Scientist: The target is GrpE, the nucleotide exchange factor for the chaperone DnaK. Its sequence is: MFNKKKNNDKEENIMNPENTSENTAENVENTDAPAVETEQATELSAEEKLQAEVQQLNDKYLRLYAEFDNYKRRTQKERVELLQTAGKDVIVSLLPVLDDFNRALKAMETATEVAPVKEGILLVSTKLKNTLAQKGLKDVESINQPFNTDFHEAITNIPAPSEDLKGKVIDEVEKGYTLNDNVIRFAKVVVGA

The starting binder is: GDDEIEKFYKIFQRILQRLLQAIEDFLDNDDDHDDHFDSFADFIDILIDILDEFFDAIASANS

Computed backbone of the complex, before any changes:
Amino acid sequence: MFNKKKNNDKEENIMNPENTSENTAENVENTDAPAVETEQATELSAEEKLQAEVQQLNDKYLRLYAEFDNYKRRTQKERVELLQTAGKDVIVSLLPVLDDFNRALKAMETATEVAPVKEGILLVSTKLKNTLAQKGLKDVESINQPFNTDFHEAITNIPAPSEDLKGKVIDEVEKGYTLNDNVIRFAKVVVGA
Amino acid sequence: GDDEIEKFYKIFQRILQRLLQAIEDFLDNDDDHDDHFDSFADFIDILIDILDEFFDAIASANS
């Protein structure tokens, strides 16, 4: 019962070679025709207009998406290149610090007094700090400042020694730093409660 | 004395080796395009740790 008609009634609507992009004969069928043809013609014309609009919107969407993705990718690439250049510039600025390191180590090999050794360590430390500061590295202020989660990470709370230190940083366990106003390390602090 | 100088020499030598290693690591990772931002951040973080080690060494020397 079922199998006998299925293919013809189903696929042949499918397989009538007409196949769809038919040409000629189809426009002949409509006898009563004006309303049916008008409905079919109207329906096909409206469908064709809608399909064209959908395709145009989809093409515009895809183009805008590709343009946005290309902009995003280009911006990320430029940022990476800037960071690499900044790193090489920092290394170049550190070369005098390395020279001073080597000089200080050589001086220590023959040193007999502690005071000149301490002075040499301080000079190299200060030069390193100043070199990094010139590249935008800054300390985060912590002691006696209000606790601020943008800059500080509390490792514990203790009873505040006085009322005016409540909610403020009492001690700094690890220094925080910013680079060009971006936090690169939070200060680890003890907060008064 | 000589024990204090030797202590400072070893600390200073270690700091220099850390600094040279940080420079080398940054330059060697130059070809890893996906991790360039992480490589710069790691380099700066190591430099910060070196600064902190200097602060600690100076504090110990003053005590």

Where does it sit?

Colleague: Its two helices lie along a largely hydrophobic helical surface, roughly target V80 to L132, and reach strand residues including Y177 and R185. All structures and binding effects here come from computation rather than measurement. Each trial is compared with the best design so far, the reference.

Scientist: What does I15M/L16M do in the binder's first helix?

Colleague: Computed binding goes up, making this the reference. Both methionines keep the contact with target F101, and M16 also reaches L98. Flexible, nonpolar side chains may fit this patch better, though neither mutation is tested alone.

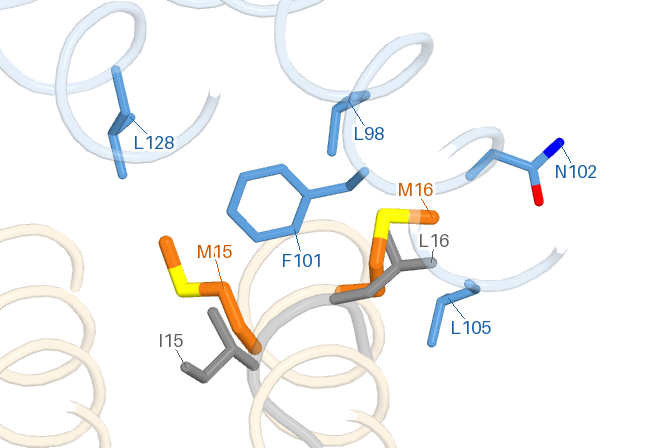
I15M/L16M near target L98 and F101, with old side chains gray, new ones orange and target residues blue. Throughout, dashed lines are the polar contacts of just the one model drawn; the text follows the consensus of the predictions, so the two can differ.

Scientist: And F37A/D52E, in the second helix?

Colleague: Computed binding goes down. Position 37 only grazes the target either way. E52 keeps the salt bridge to target R185 but loses the aspartate's hydrogen bond to Y177, perhaps because of its extra length.

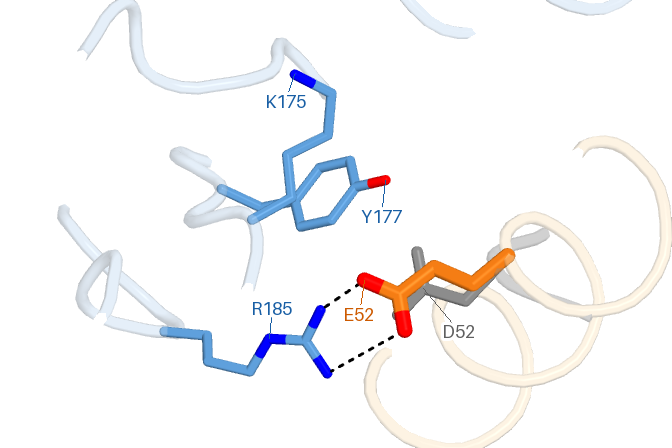
D52E beside target Y177 and R185.

Scientist: What about L51R/D52N?

Colleague: It sends computed binding far down. Binder L51 packs against target L128 and L132, whereas arginine meets only the like-charged K129. Neutral N52 holds neither Y177 nor R185. Both losses probably matter.

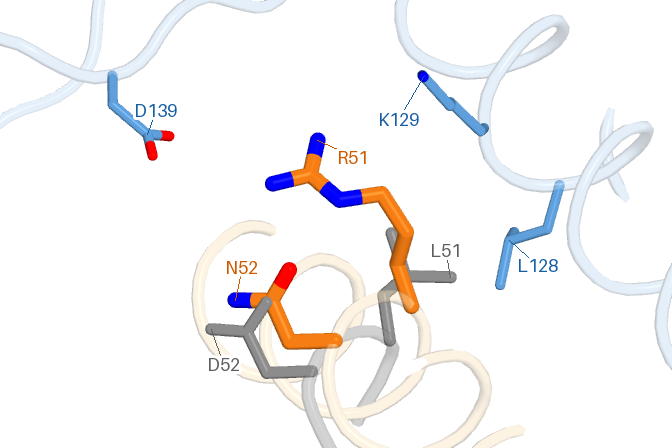
L51R/D52N near target L128 and K129, with the old binder overlaid on the new pose.

Scientist: How does Y9R/F54E fare?

Colleague: Computed binding drops steeply. R9 forms a salt bridge with target E109 but gives up the tyrosine's contact with L105. E54 loses the phenylalanine's packing against target F101 and L128, a surface likely to disfavor charge.

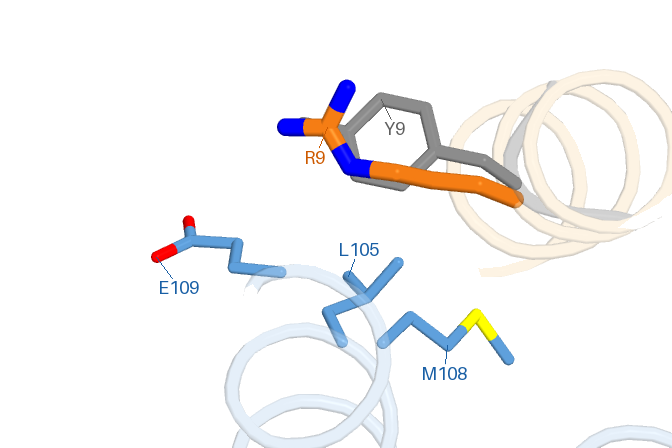
Y9R near target L105, M108 and E109, with the old binder overlaid on the new pose.

Scientist: Suppose the mutations are D42S/D52E?

Colleague: There is a large fall in computed binding. Position 42 has no stable contact before or after, and E52 keeps its bonds to target Y177 and R185. Binder E4's salt bridge to K118 disappears, but the contacts hardly explain so large a drop.

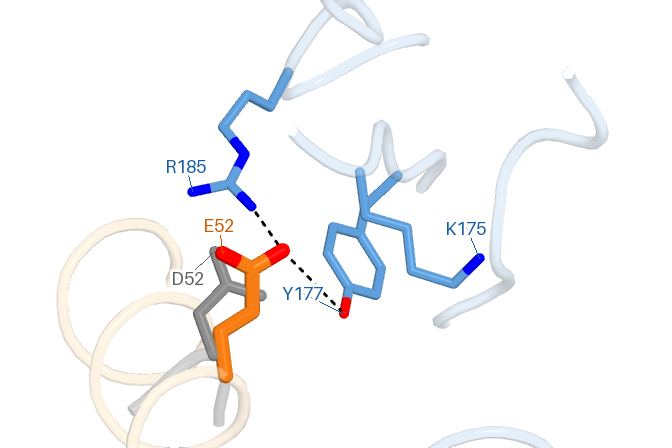
D52E with target K175, Y177 and R185.

Scientist: And L51E/E53D?

Colleague: Computed binding goes down sharply. Like arginine, glutamate at 51 trades target L128 and L132 for K129, while position 53 stays out of contact. Both charges accompany a drop, suggesting that 51 needs a hydrophobic side chain.

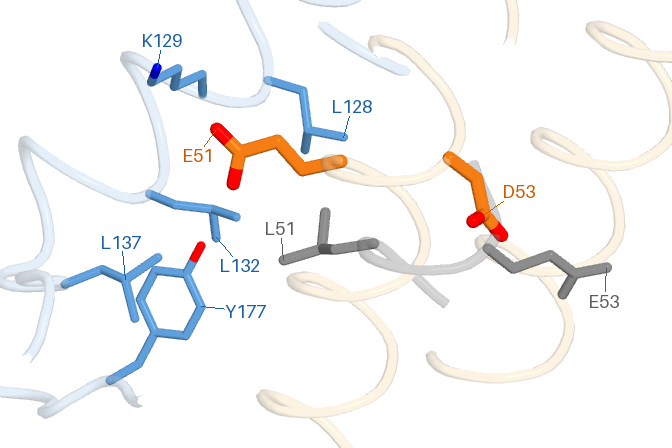
L51E/E53D near target L128, K129 and L132.

Scientist: What happens with F40L/D52E/F54L?

Colleague: Computed binding declines. Binder F40 covers target L83, A86, G87 and L179, but leucine reaches only L179. L54 touches S125 instead of F101 and L128, and E52 retains only R185. The leucines may be too small, though three simultaneous changes obscure the cause.

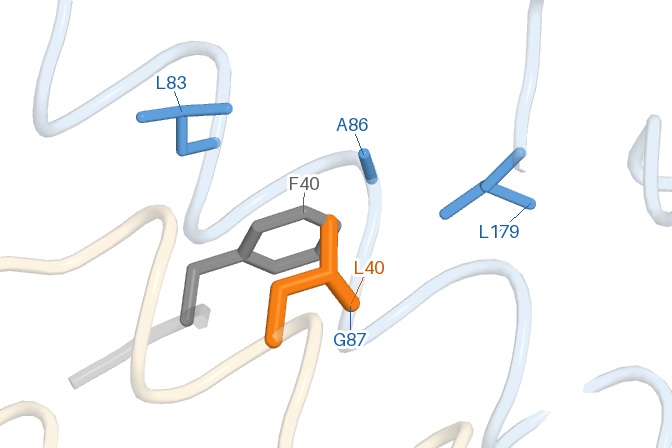
F40L among target L83, A86, G87 and L179.

Scientist: What does the trial with D30V/D45L/D52E show?

Colleague: Computed binding goes far down, and no reliable pose emerges. Binder D30 and D45 have no stable target contacts in this reference, while D52 holds Y177 and R185. The new contacts can't be read.

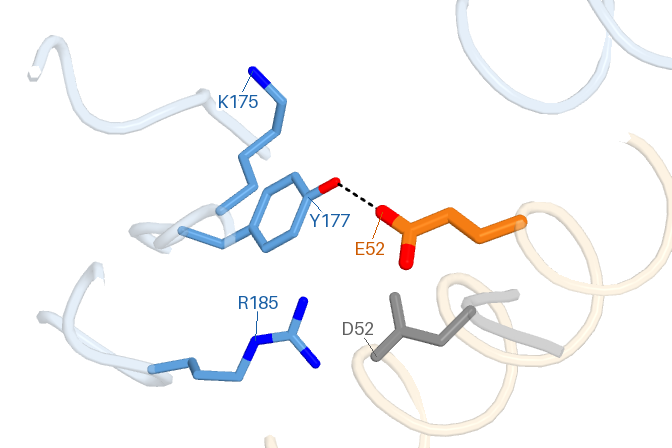
D52E near target Y177 and R185.

Scientist: How about E4W/S39V?

Colleague: Computed binding falls heavily, with the binder's placement uncertain. The mutations remove E4, which touches target V114 and pairs with K118, and S39, which only brushes Q84. Where the tryptophan and valine would sit is unclear.

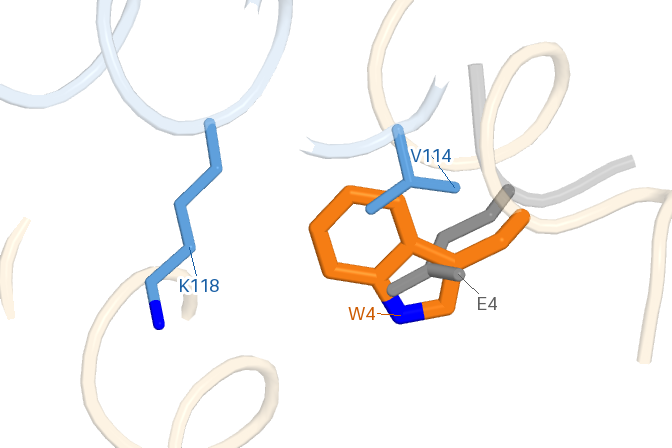
E4W near target V114 and K118.

Scientist: And E4F/F8V/N62Y?

Colleague: Computed binding goes up, and this becomes the reference. F4 gives up the salt bridge but packs against target V114, K118 and I121. The smaller V8 keeps M108 and I121 while releasing K118. Y62 packs against K118 and I121, where asparagine only skimmed the lysine. Plausibly, valine leaves room for two rings to cover I121 and the lysine's nonpolar stem, but the credit belongs to the set.

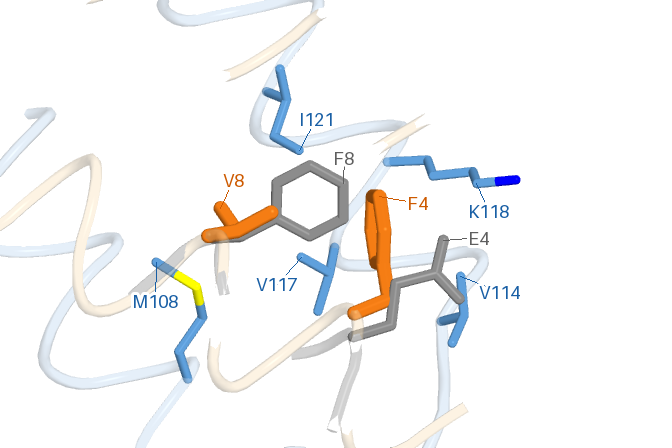
E4F/F8V near target M108, V114, K118 and I121.

Scientist: From that reference, what does L19F/Y62N do?

Colleague: It takes computed binding far down and leaves no dependable pose. Binder L19 normally touches target L98, and Y62 covers K118 and I121. Removing the tyrosine may matter, but its effect can't be separated from L19F.

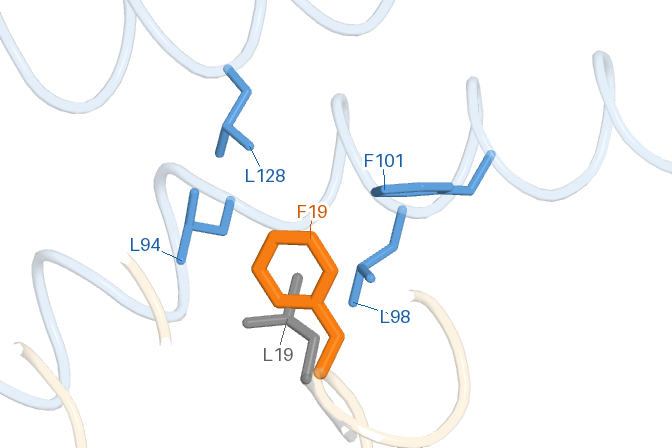
L19F near target L94, L98, F101 and L128.

Scientist: And L19F/F54L?

Colleague: Computed binding drops a long way, again without a trustworthy pose. In the reference, binder L19 and F54 touch the nearby target residues L98 and F101. Changing both shapes may disturb that fit.

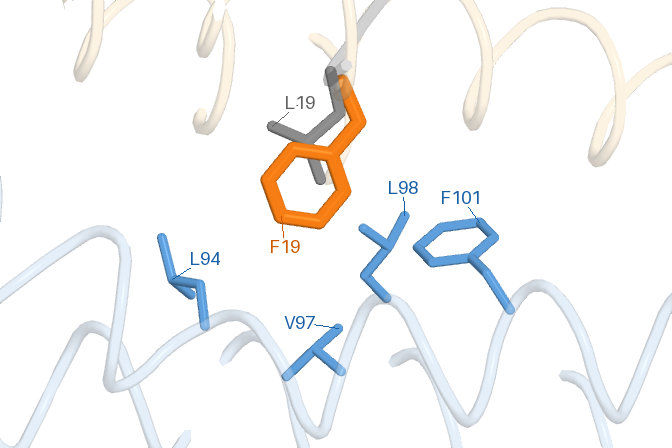
L19F near target L94, V97, L98 and F101.

Scientist: What about L19F/A61I?

Colleague: Computed binding holds about level, so the reference stays. F19 extends beyond target L98 to L94, F101 and L128, while position 61 has no lasting contact either way. Elsewhere, binder Y9 loses E109. The larger ring can apparently fit, but its added contacts bring no net predicted gain here.

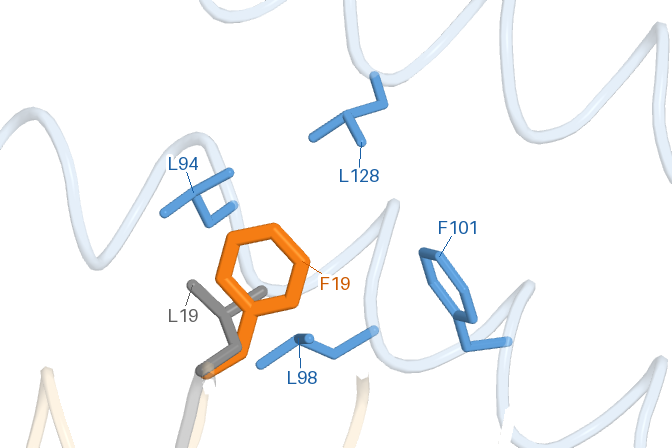
L19F among target L94, L98, F101 and L128.

Scientist: How does Y9K/I48M/D52S come out?

Colleague: Computed binding goes down substantially. K9 keeps target M108 but loses L105 and E109. M48 keeps L137 and Y177 but loses I184. S52 holds neither Y177 nor R185. Binder D45 picks up a salt bridge to R185, apparently too little to compensate.

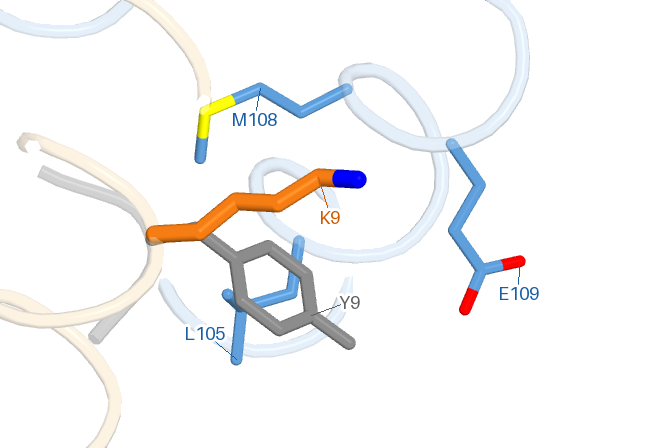
Y9K near target L105, M108 and E109.

Scientist: And L19F/D30V/F54L?

Colleague: The fall in computed binding is large. F19 adds target L94 and F101, and L54 keeps F101 while adding S125. In this reference, however, binder D30 forms a salt bridge with K88, and valine replaces it with packing against Q84. That lost charge pair may contribute.

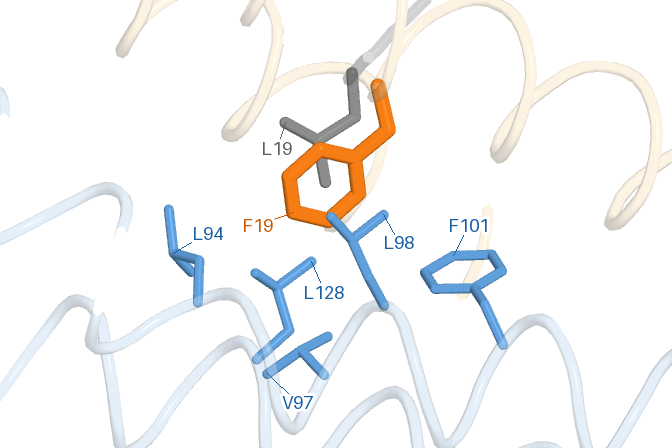
L19F near target L94, L98 and F101.

Scientist: What about G1S/L19F/D30V?

Colleague: Computed binding sinks far below the reference. Position 1 only brushes target V114 either way, and F19 touches L94, L98 and L128. V30 again lacks the K88 salt bridge, and binder L27 loses K88 too. Since L19F is tolerated alongside A61I, D30V is a reasonable suspect, though never isolated.

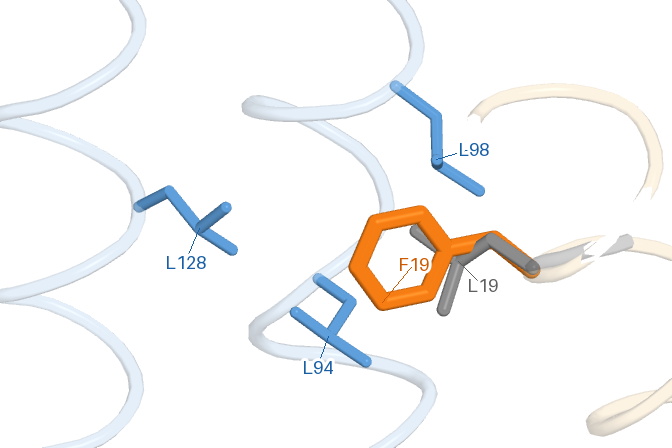
L19F beside target L94, L98 and L128.

Scientist: Which design is best overall?

Colleague: The one combining I15M/L16M with E4F/F8V/N62Y. Its computed binding is far above the starting design's, and its interface is confidently predicted. The sequence is: GDDFIEKVYKIFQRMMQRLLQAIEDFLDNDDDHDDHFDSFADFIDILIDILDEFFDAIASAYS

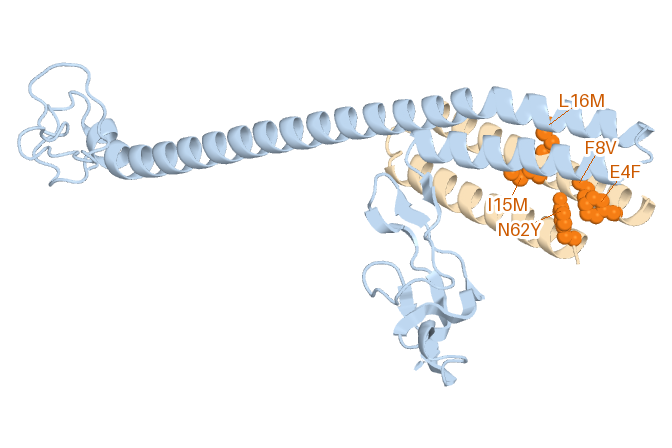
The final complex, with the target pale blue, the binder pale orange and side chains that differ from the start as orange spheres.

Scientist: So what does this target want from a binder?

Colleague: The predictions favor broad hydrophobic coverage with a few polar anchors. On the binder, that means aromatics at 4 and 62 with a small valine at 8, around target K118 and I121. It also means methionines at 15 and 16 and phenylalanines at 12 and 54 against target F101. Binder F40 covers the patch around L83, while I48 and L51 supply aliphatic packing against L137 and L132, respectively.

For anchors, the predictions favor binder Y9 at target E109, D30 at K88, and D52 at Y177 and R185. They argue against charge at 51 or 54, basic residues at 9, leucine for the rings at 40 and 54, and replacing D52, even with glutamate. Every trial combines mutations, so these preferences for single positions remain inferences.